A nanobody against the putative mutator protein MutT4

The starting design is a 113-residue nanobody that sits against loops and a short stretch of strand on putative mutator protein MutT4 from Eubacteriales, shown here as what may be a single domain. All structures and binding outcomes are computational estimates, and none has been measured.

Target sequence: MKRIYPTRPIVAASPMVLWSGKVLLVRRRLEPSSGMWSFPGGVIELGETARDTAAREAFEECGIKIKVCELLGNVDSIFHDEKNQVMFHYVILVFRSEYLSGDIHNCDEHEETRWMPLSATGNYKLTRTASLALNWCGAISS

Starting nanobody: QVQLQESGGGLVQPGGSLRLSCAASGTRLRYRIVGWYRQAPGKERELVASIYGKDDTHYAESVEGRFTISRDNVKNTLYLQMNSLKPEDTAMYYCRDISSGSWGQGTQVTVSS

The predicted pose of the binder on its target:
Amino acid sequence: MKRIYPTRPIVAASPMVLWSGKVLLVRRRLEPSSGMWSFPGGVIELGETARDTAAREAFEECGIKIKVCELLGNVDSIFHDEKNQVMFHYVILVFRSEYLSGDIHNCDEHEETRWMPLSATGNYKLTRTASLALNWCGAISS
Amino acid sequence: QVQLQESGGGLVQPGGSLRLSCAASGTRLRYRIVGWYRQAPGKERELVASIYGKDDTHYAESVEGRFTISRDNVKNTLYLQMNSLKPEDTAMYYCRDISSGSWGQGTQVTVSS
Repeated sequence: MKRIYPTRPIVAASPMVLWSGKVLLVRRRLEPSSGMWSFPGGVIELGETARDTAAREAFEECGIKIKVCELLGNVDSIFHDEKNQVMFHYVILVFRSEYLSGDIHNCDEHEETRWMPLSATGNYKLTRTASLALNWCGAISS
Repeated sequence: QVQLQESGGGLVQPGGSLRLSCAASGTRLRYRIVGWYRQAPGKERELVASIYGKDDTHYAESVEGRFTISRDNVKNTLYLQMNSLKPEDTAMYYCRDISSGSWGQGTQVTVSS
């Protein structure tokens, strides 16, 4: 699958994982949005439901098992180069999710993985996806 | 600060090959969008090839099938293998960290008989 300069939009799924007043966030190494905090997540593989993707990515990237709950919404994540050509185009489905088990660990694609208090998220550089989804749940500034 | 240093340019006959290298410091190419651009006399710089993530590559139509971009993450070095060179490939070739907008100094490739 070609992710940079793709020939079509790429669908992805992310869990917004909640536990004890905290949300699971990862600090991205890769573009787009390198250095910003977001949810774990990834591309929906052929034959996989979006919910299965959210659960799989939480485990693969962060080492945890989750209960995937309701769909919160989708985000169109579109980035252009200096010649105004589309470099990245993701449609990201975000699911409210609950922590079940596992100790978090970090994968190579992330600078850091953290249970971040919901009250503190405003102090961090969040991706548009994370910022919108936290707002949909009324979690920002609570 | 990002520093990019190209090498491997030179004079080559049509149909020949060259391999360009770009040594990088102040950035980890593995995590960036990186690529090669070229500028022929009187023309704007154009993207030749880019690489992102593990193997995600993009090529200009004019070079696809002839050029191959690659990256050595241990040496932190970007490469461009240029095969079946044509006079139209004559240009200054630049390495770029597209994510930061940083440019190398360039290396001249001249394809002529």

Numbering runs sequentially along each chain, not by an antibody scheme. The binder's CDR1 lies on the target's Ile4, Arg29, Glu31 and Phe88 and forms a salt bridge to Asp108. CDR2 covers the target from Lys2 to Tyr5, along with Leu30, Glu31 and Phe88, while CDR3 reaches target Glu31 and Glu82. In the framework, binder Glu44 pairs with target Lys83, and binder Leu47 rests on target Tyr5. Each round mutates the reference, meaning the best design so far.

Round 1 puts histidine in place of Tyr52 and methionine in place of Asp56, both in CDR2. The tyrosine touches target Ile4, Leu30, Glu31 and Phe88 and hydrogen-bonds to the Glu31 backbone. The aspartate lies against target Lys2 and Arg3 and bonds to the backbone of Arg3 and Ile4. Predicted affinity falls relative to the reference. The variant cannot be placed reliably, and although disturbing both backbone anchors may be the cause, neither mutation can be blamed individually.

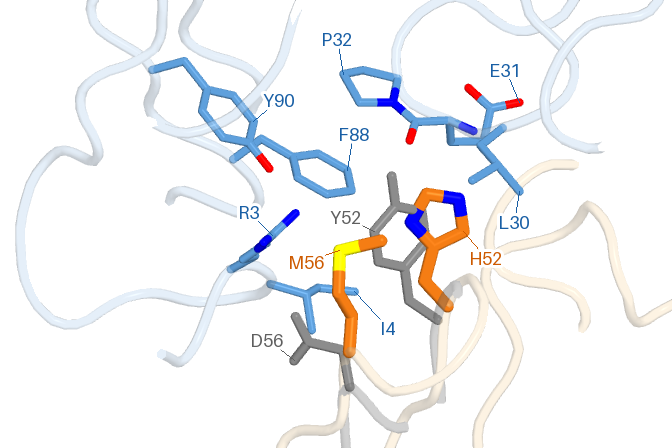
Histidine for Tyr52 and methionine for Asp56 near target Arg3, Ile4, Glu31 and Phe88, with old side chains gray, new ones orange and target residues blue. Only one of the repeated predictions is pictured each time, with dashes for its possible hydrogen bonds; the text goes by what most predictions agree on, which may be fewer bonds.

Round 2 tries lysine in place of Arg30, the CDR1 partner of target Asp108, and tyrosine in place of His58, a CDR2 residue that hydrogen-bonds to target Lys2 and touches Tyr5. The model reports impaired binding, with an uncertain pose. Lysine preserves the charge, so the bulkier ring at 58 is a suspect, though this pair cannot establish that.

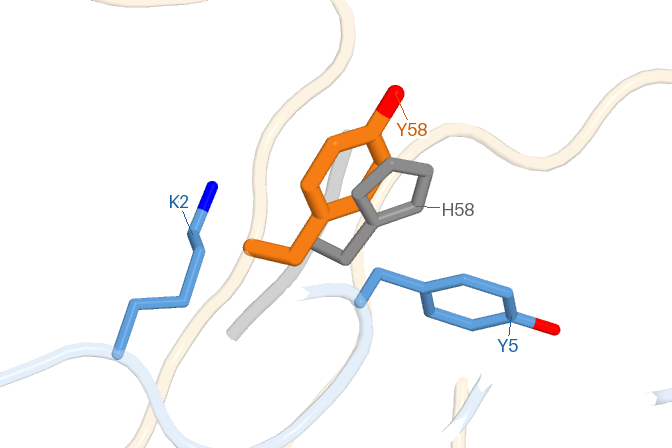
Tyrosine for His58, with target Lys2 and Tyr5.

Round 3 has glutamine in place of Tyr31, whose ring in CDR1 lies on target Arg29. The variant shows poorer predicted binding, and no dependable pose emerges. An aromatic face makes a good resting surface for arginine, which a flexible amide probably cannot supply.

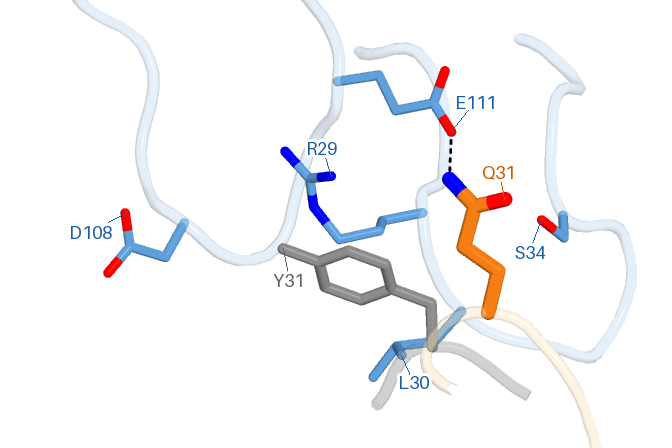
Glutamine for Tyr31, near target Arg29, Leu30 and Asp108.

Round 4 sets leucine in place of Tyr52, the ring among target Ile4, Leu30, Glu31 and Phe88. This binder is expected to stick about as well as the reference, which stays unchanged. Leucine keeps contact with only Glu31 and Phe88 and has no backbone hydrogen bond. Binder Asp56 leaves target Lys2, but binder Tyr31 gains a hydrogen bond to target Arg29, which may offset the losses.

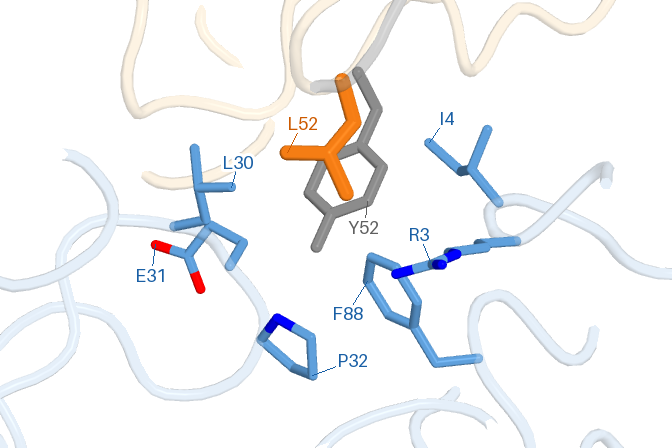
Leucine for Tyr52, among target Ile4, Leu30, Glu31 and Phe88.

Round 5 combines lysine in place of Arg30, which pairs with target Asp108, and arginine in place of Ser50, a CDR2 residue that only grazes target Ile4 and Tyr5. The prediction is binding much like that of the reference, and neither mutation is kept. Lys30 retains the salt bridge, suggesting that either cation can serve. Arg50 settles on target Tyr5, but binder Leu47 loses that ring, binder Asp56 its packing on Arg3, and binder His58 its bond to Lys2. The exchange looks roughly even.

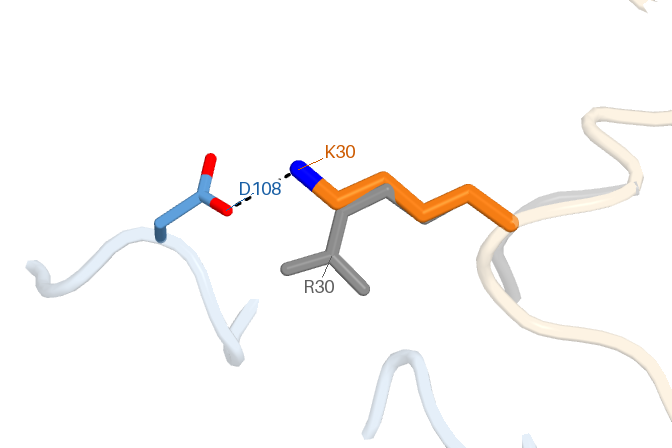
Lysine for Arg30, with target Asp108.

Round 6 puts glutamine in place of Ile98, a CDR3 residue that just brushes target Met87. Computed affinity appears higher, and this variant becomes the reference. Gln98 hydrogen-bonds to target Tyr5, and the binder's framework Tyr37 gains a hydrogen bond to target Glu82. An underused hydrophobic side chain seems to have given way to one with a polar partner in reach.

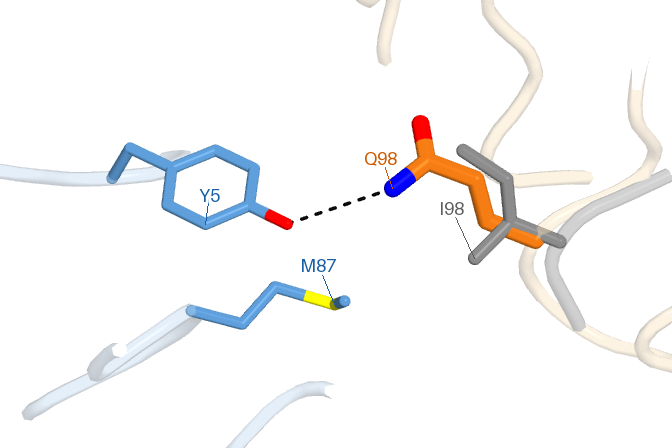
Glutamine for Ile98, with target Tyr5 and Met87.

Round 7 tests serine in place of Arg32, a CDR1 residue with no lasting target contact. Modelled affinity falls. Serine makes no steady contact either, and binder Tyr37 loses its bond to target Glu82. Direct contacts do not explain this, though arginine may support the loop or complement nearby acidic residues.

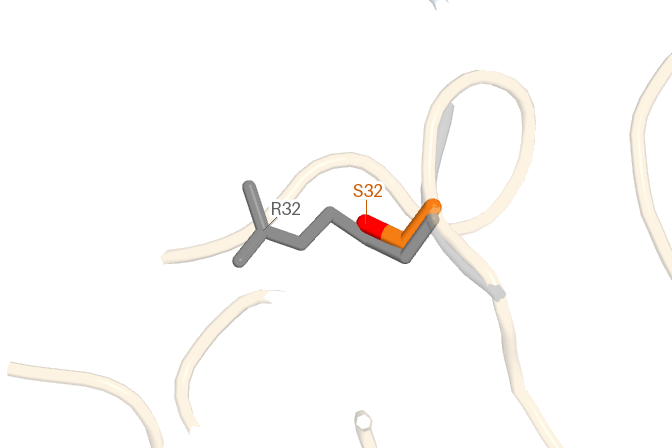
Serine for Arg32, with no target residue close enough to be drawn.

Round 8 has valine in place of His58, which lies against target Lys2 and Tyr5 and hydrogen-bonds to the lysine. The model indicates severely impaired binding and gives no trustworthy pose. Valine has neither a ring nor a side-chain hydrogen-bonding group. Together with round 2, this suggests that the site favors histidine's particular size and polarity.

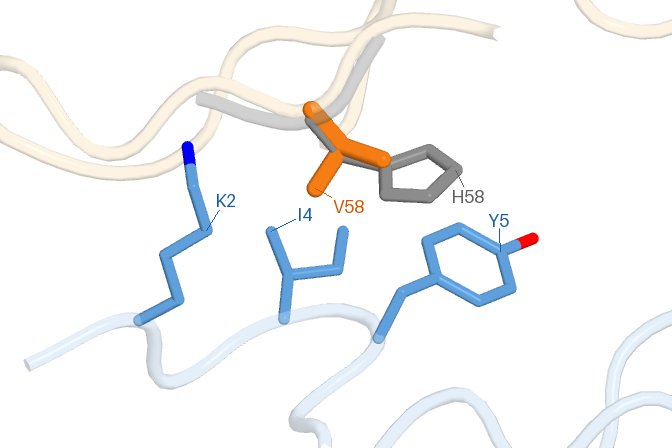
Valine for His58, near target Lys2, Ile4 and Tyr5.

Round 9 pairs tryptophan in place of Tyr31, now touching target Arg29 and Leu30, with serine in place of Asp55, a CDR2 residue without a steady contact. The variant shows better predicted binding, and both mutations enter the reference. Trp31 spans target Arg29, Asp108 and Glu109, while Ser55 also lacks a lasting partner. The broader ring is a plausible explanation, but removing a negative charge could also contribute, and the two effects are not separated.

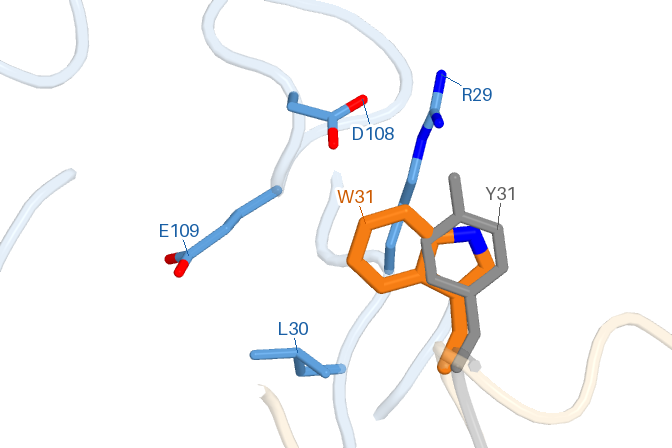
Tryptophan for Tyr31, with target Arg29, Leu30, Asp108 and Glu109.

Round 10 places phenylalanine at 52 in place of the tyrosine, which here contacts target Ile4, Glu31 and Phe88 and bonds to the Glu31 backbone. This binder is predicted to stick less well than the reference. The ring keeps those neighbors and adds target Leu30, but the hydrogen bond goes with the hydroxyl. That loss is the likely cost, although leucine shed the same bond without penalty on an earlier reference, where another hydrogen bond appeared.

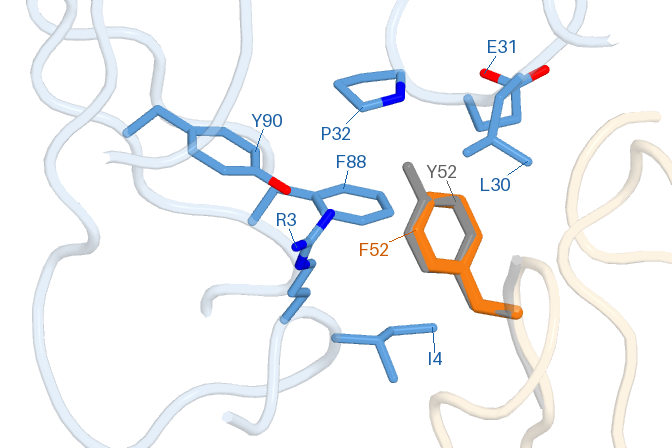
Phenylalanine for Tyr52, among target Ile4, Leu30, Glu31 and Phe88.

Round 11 puts glutamate in place of Arg96, the CDR3 residue forming a salt bridge with target Glu82. The computed result is looser binding. Glu96 sits close to that same target carboxylate, so attraction has probably turned into repulsion.

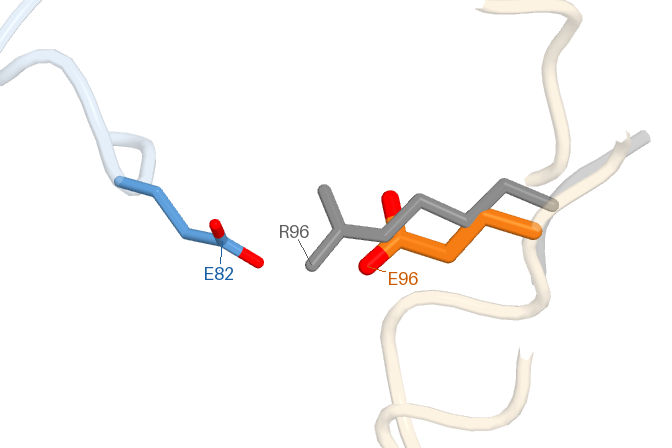
Glutamate for Arg96, with target Glu82.

Round 12 tries lysine in place of Ile33, which in CDR1 nestles among target Ile4, Glu31, Met87 and Phe88. Predicted affinity is far lower, and the binder's position becomes uncertain. A long, charged side chain likely fits poorly in this mostly hydrophobic patch, even with a glutamate nearby.

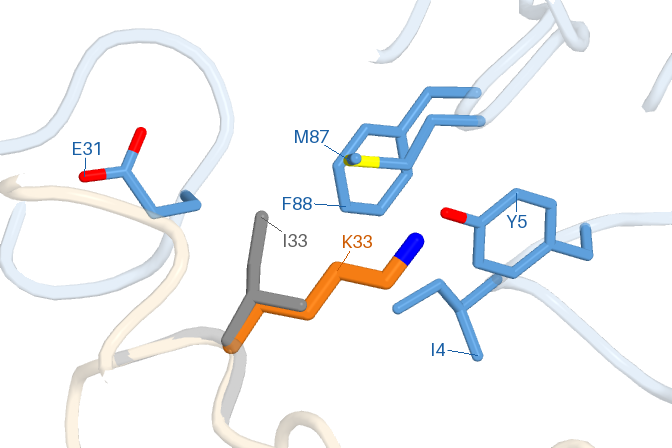
Lysine for Ile33, laid onto the earlier design's pose, with target Ile4, Tyr5, Glu31, Met87 and Phe88.

Round 13 tries valine in place of Ile33, among the same target residues. Modelled affinity rises sharply, and the variant becomes the reference. Val33 touches only target Met87 and Phe88, yet binder Trp31 gains a backbone-to-backbone hydrogen bond with target Glu31, and binder Tyr37 now packs against target Glu82. Trimming a methyl group while staying hydrophobic may let the surrounding surfaces seat more closely.

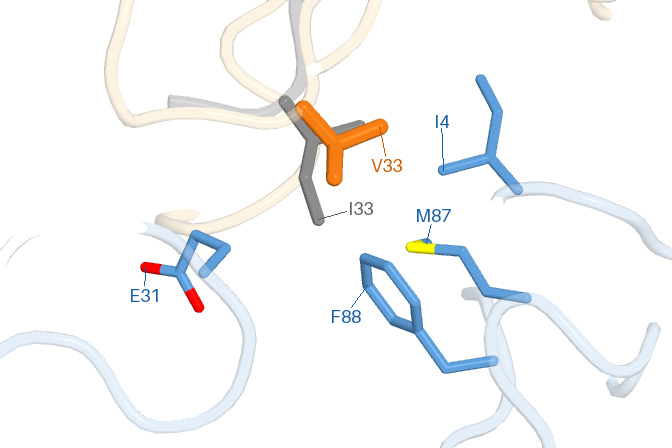
Valine for Ile33, with target Ile4, Glu31, Met87 and Phe88.

Round 14 has tyrosine in place of Arg96, which both lies against target Glu82 and pairs with its charge. The model reports greatly impaired binding. Tyr96 finds no stable partner, and the hydrogen bonds from binder Tyr37 to target Glu82 and binder Gln98 to target Tyr5 disappear. Gln98 instead touches target Asp81 and Met87, and binder Ser99 trades packing on target Glu31 for a hydrogen bond. With round 11, this suggests that the arginine's salt bridge helps organize the region.

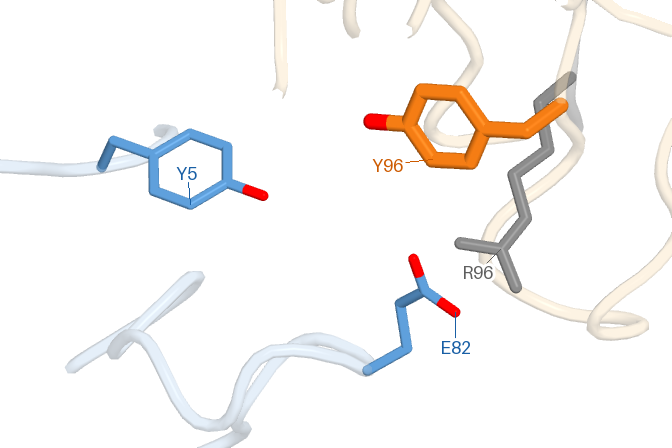
Tyrosine for Arg96, with target Tyr5 and Glu82.

Round 15 sets asparagine in place of Trp31, which now covers target Arg29, Leu30, Asp108 and Glu109 and bonds through its backbone to Glu31. The variant shows much poorer predicted binding. Asn31 retains only Arg29 and Leu30, and the backbone bond is gone. As with glutamine, a smaller amide seems unable to replace an aromatic surface that may also hold the loop in position.

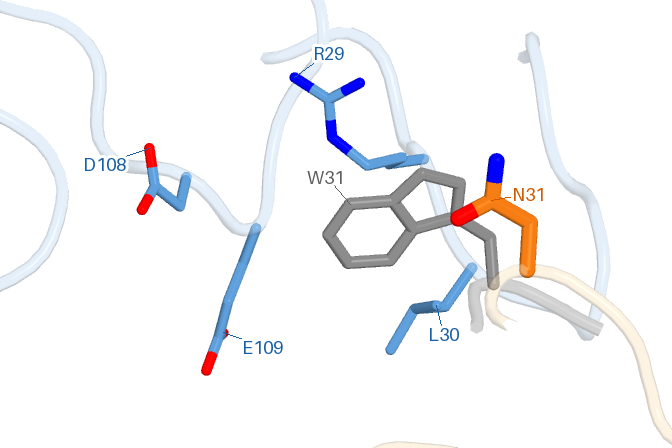
Asparagine for Trp31, with target Arg29, Leu30, Asp108 and Glu109.

Round 16 puts lysine in place of Ser50, which scarcely meets target Ile4 and Tyr5. This binder is expected to stick less well than the reference. Lys50 packs against both, hydrogen-bonds to Tyr5 and forms a salt bridge with target Glu82, while binder Gln98 and Ser99 also gain contacts. However, binder Val33, Leu47 and His58 lose their packing on target Met87, Tyr5 and Lys2, respectively. As with arginine here, a long side chain appears to win contacts at its neighbors' expense.

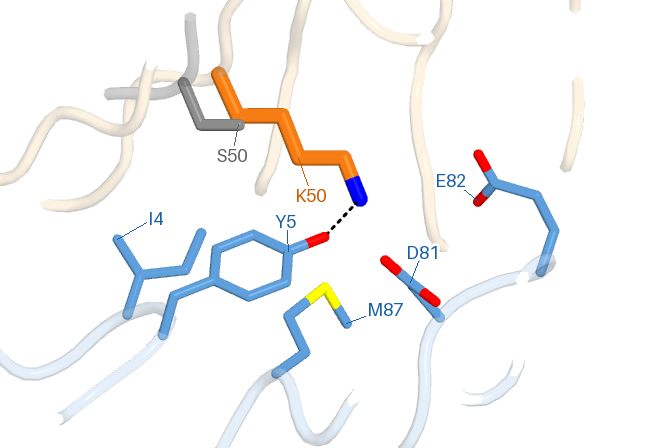
Lysine for Ser50, near target Ile4, Tyr5 and Glu82.

Round 17 tests serine in place of Tyr52, now touching target Arg3, Ile4, Leu30, Glu31 and Phe88 and bonded to the Glu31 backbone. The prediction is far looser binding. Ser52 reaches only Ile4, and binder Trp31 and Asp56 lose their bonds to the backbone of target Glu31 and Arg3. New contacts from binder Val33 and Lys54 do not appear to compensate. Since leucine was tolerated and phenylalanine cost less, missing bulk is the likely problem.

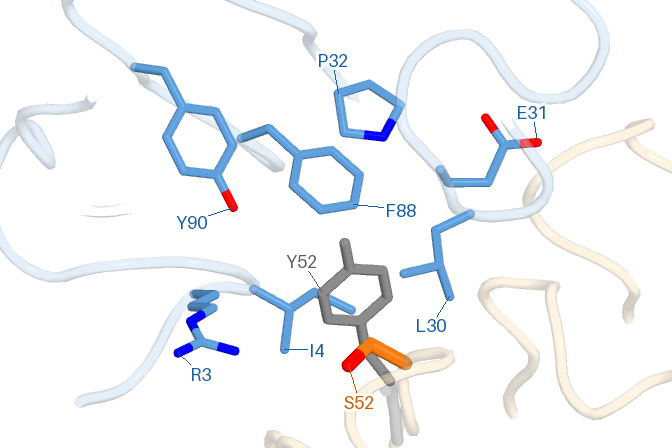
Serine for Tyr52, among target Arg3, Ile4, Leu30, Glu31 and Phe88.

Round 18 has aspartate in place of Ile51, a CDR2 residue in marginal contact with target Ile4. Computed affinity is far lower. Asp51 makes no steady contact, binder Trp31 loses target Glu109 and its backbone bond to Glu31, and binder Arg32 loses a salt bridge it has acquired with that same Glu31. Binder Val33, Lys54 and Gln98 gain contacts. Position 51 usually faces a nanobody's core, so a charge there may distort the binding loops.

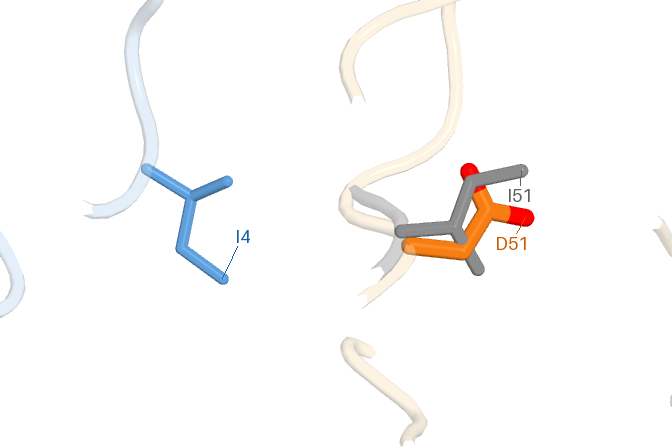
Aspartate for Ile51, with target Ile4.

The best design overall is the reference from round 13, carrying Trp31, Val33, Ser55 and Gln98. Its interface is modelled with confidence, and it is predicted to bind far better than the start.

Final nanobody: QVQLQESGGGLVQPGGSLRLSCAASGTRLRWRVVGWYRQAPGKERELVASIYGKSDTHYAESVEGRFTISRDNVKNTLYLQMNSLKPEDTAMYYCRDQSSGSWGQGTQVTVSS

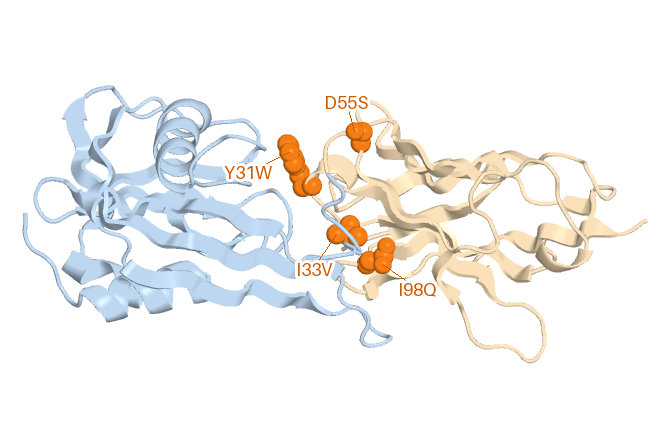
The whole final complex, with the target pale blue, the binder pale orange and side chains that differ from the start as orange spheres.

Against MutT4, the predictions favor a broad aromatic at binder position 31, spanning target Arg29 and the Asp108–Glu109 loop, and a compact hydrophobe at 33 against target Met87 and Phe88. Position 52 needs bulk and is well served by tyrosine bonded to the target's Glu31 backbone, although leucine matched it in the starting design. At the target's N-terminus, they favor binder His58 beside Lys2 and Gln98 bonded to Tyr5, with Asp56, never mutated alone, holding the backbone. The target's Asp108, Glu31 and Glu82 are met by positive charges at binder positions 30, 32 and 96.

The predictions disfavor smaller amides at 31, lysine at 33, a tiny side chain at 52, valine at 58, a negative charge at 51 and replacement of Arg32 or Arg96. Long cations at 50 bring no predicted gain, so an added contact seems worthwhile only when the neighboring ones survive.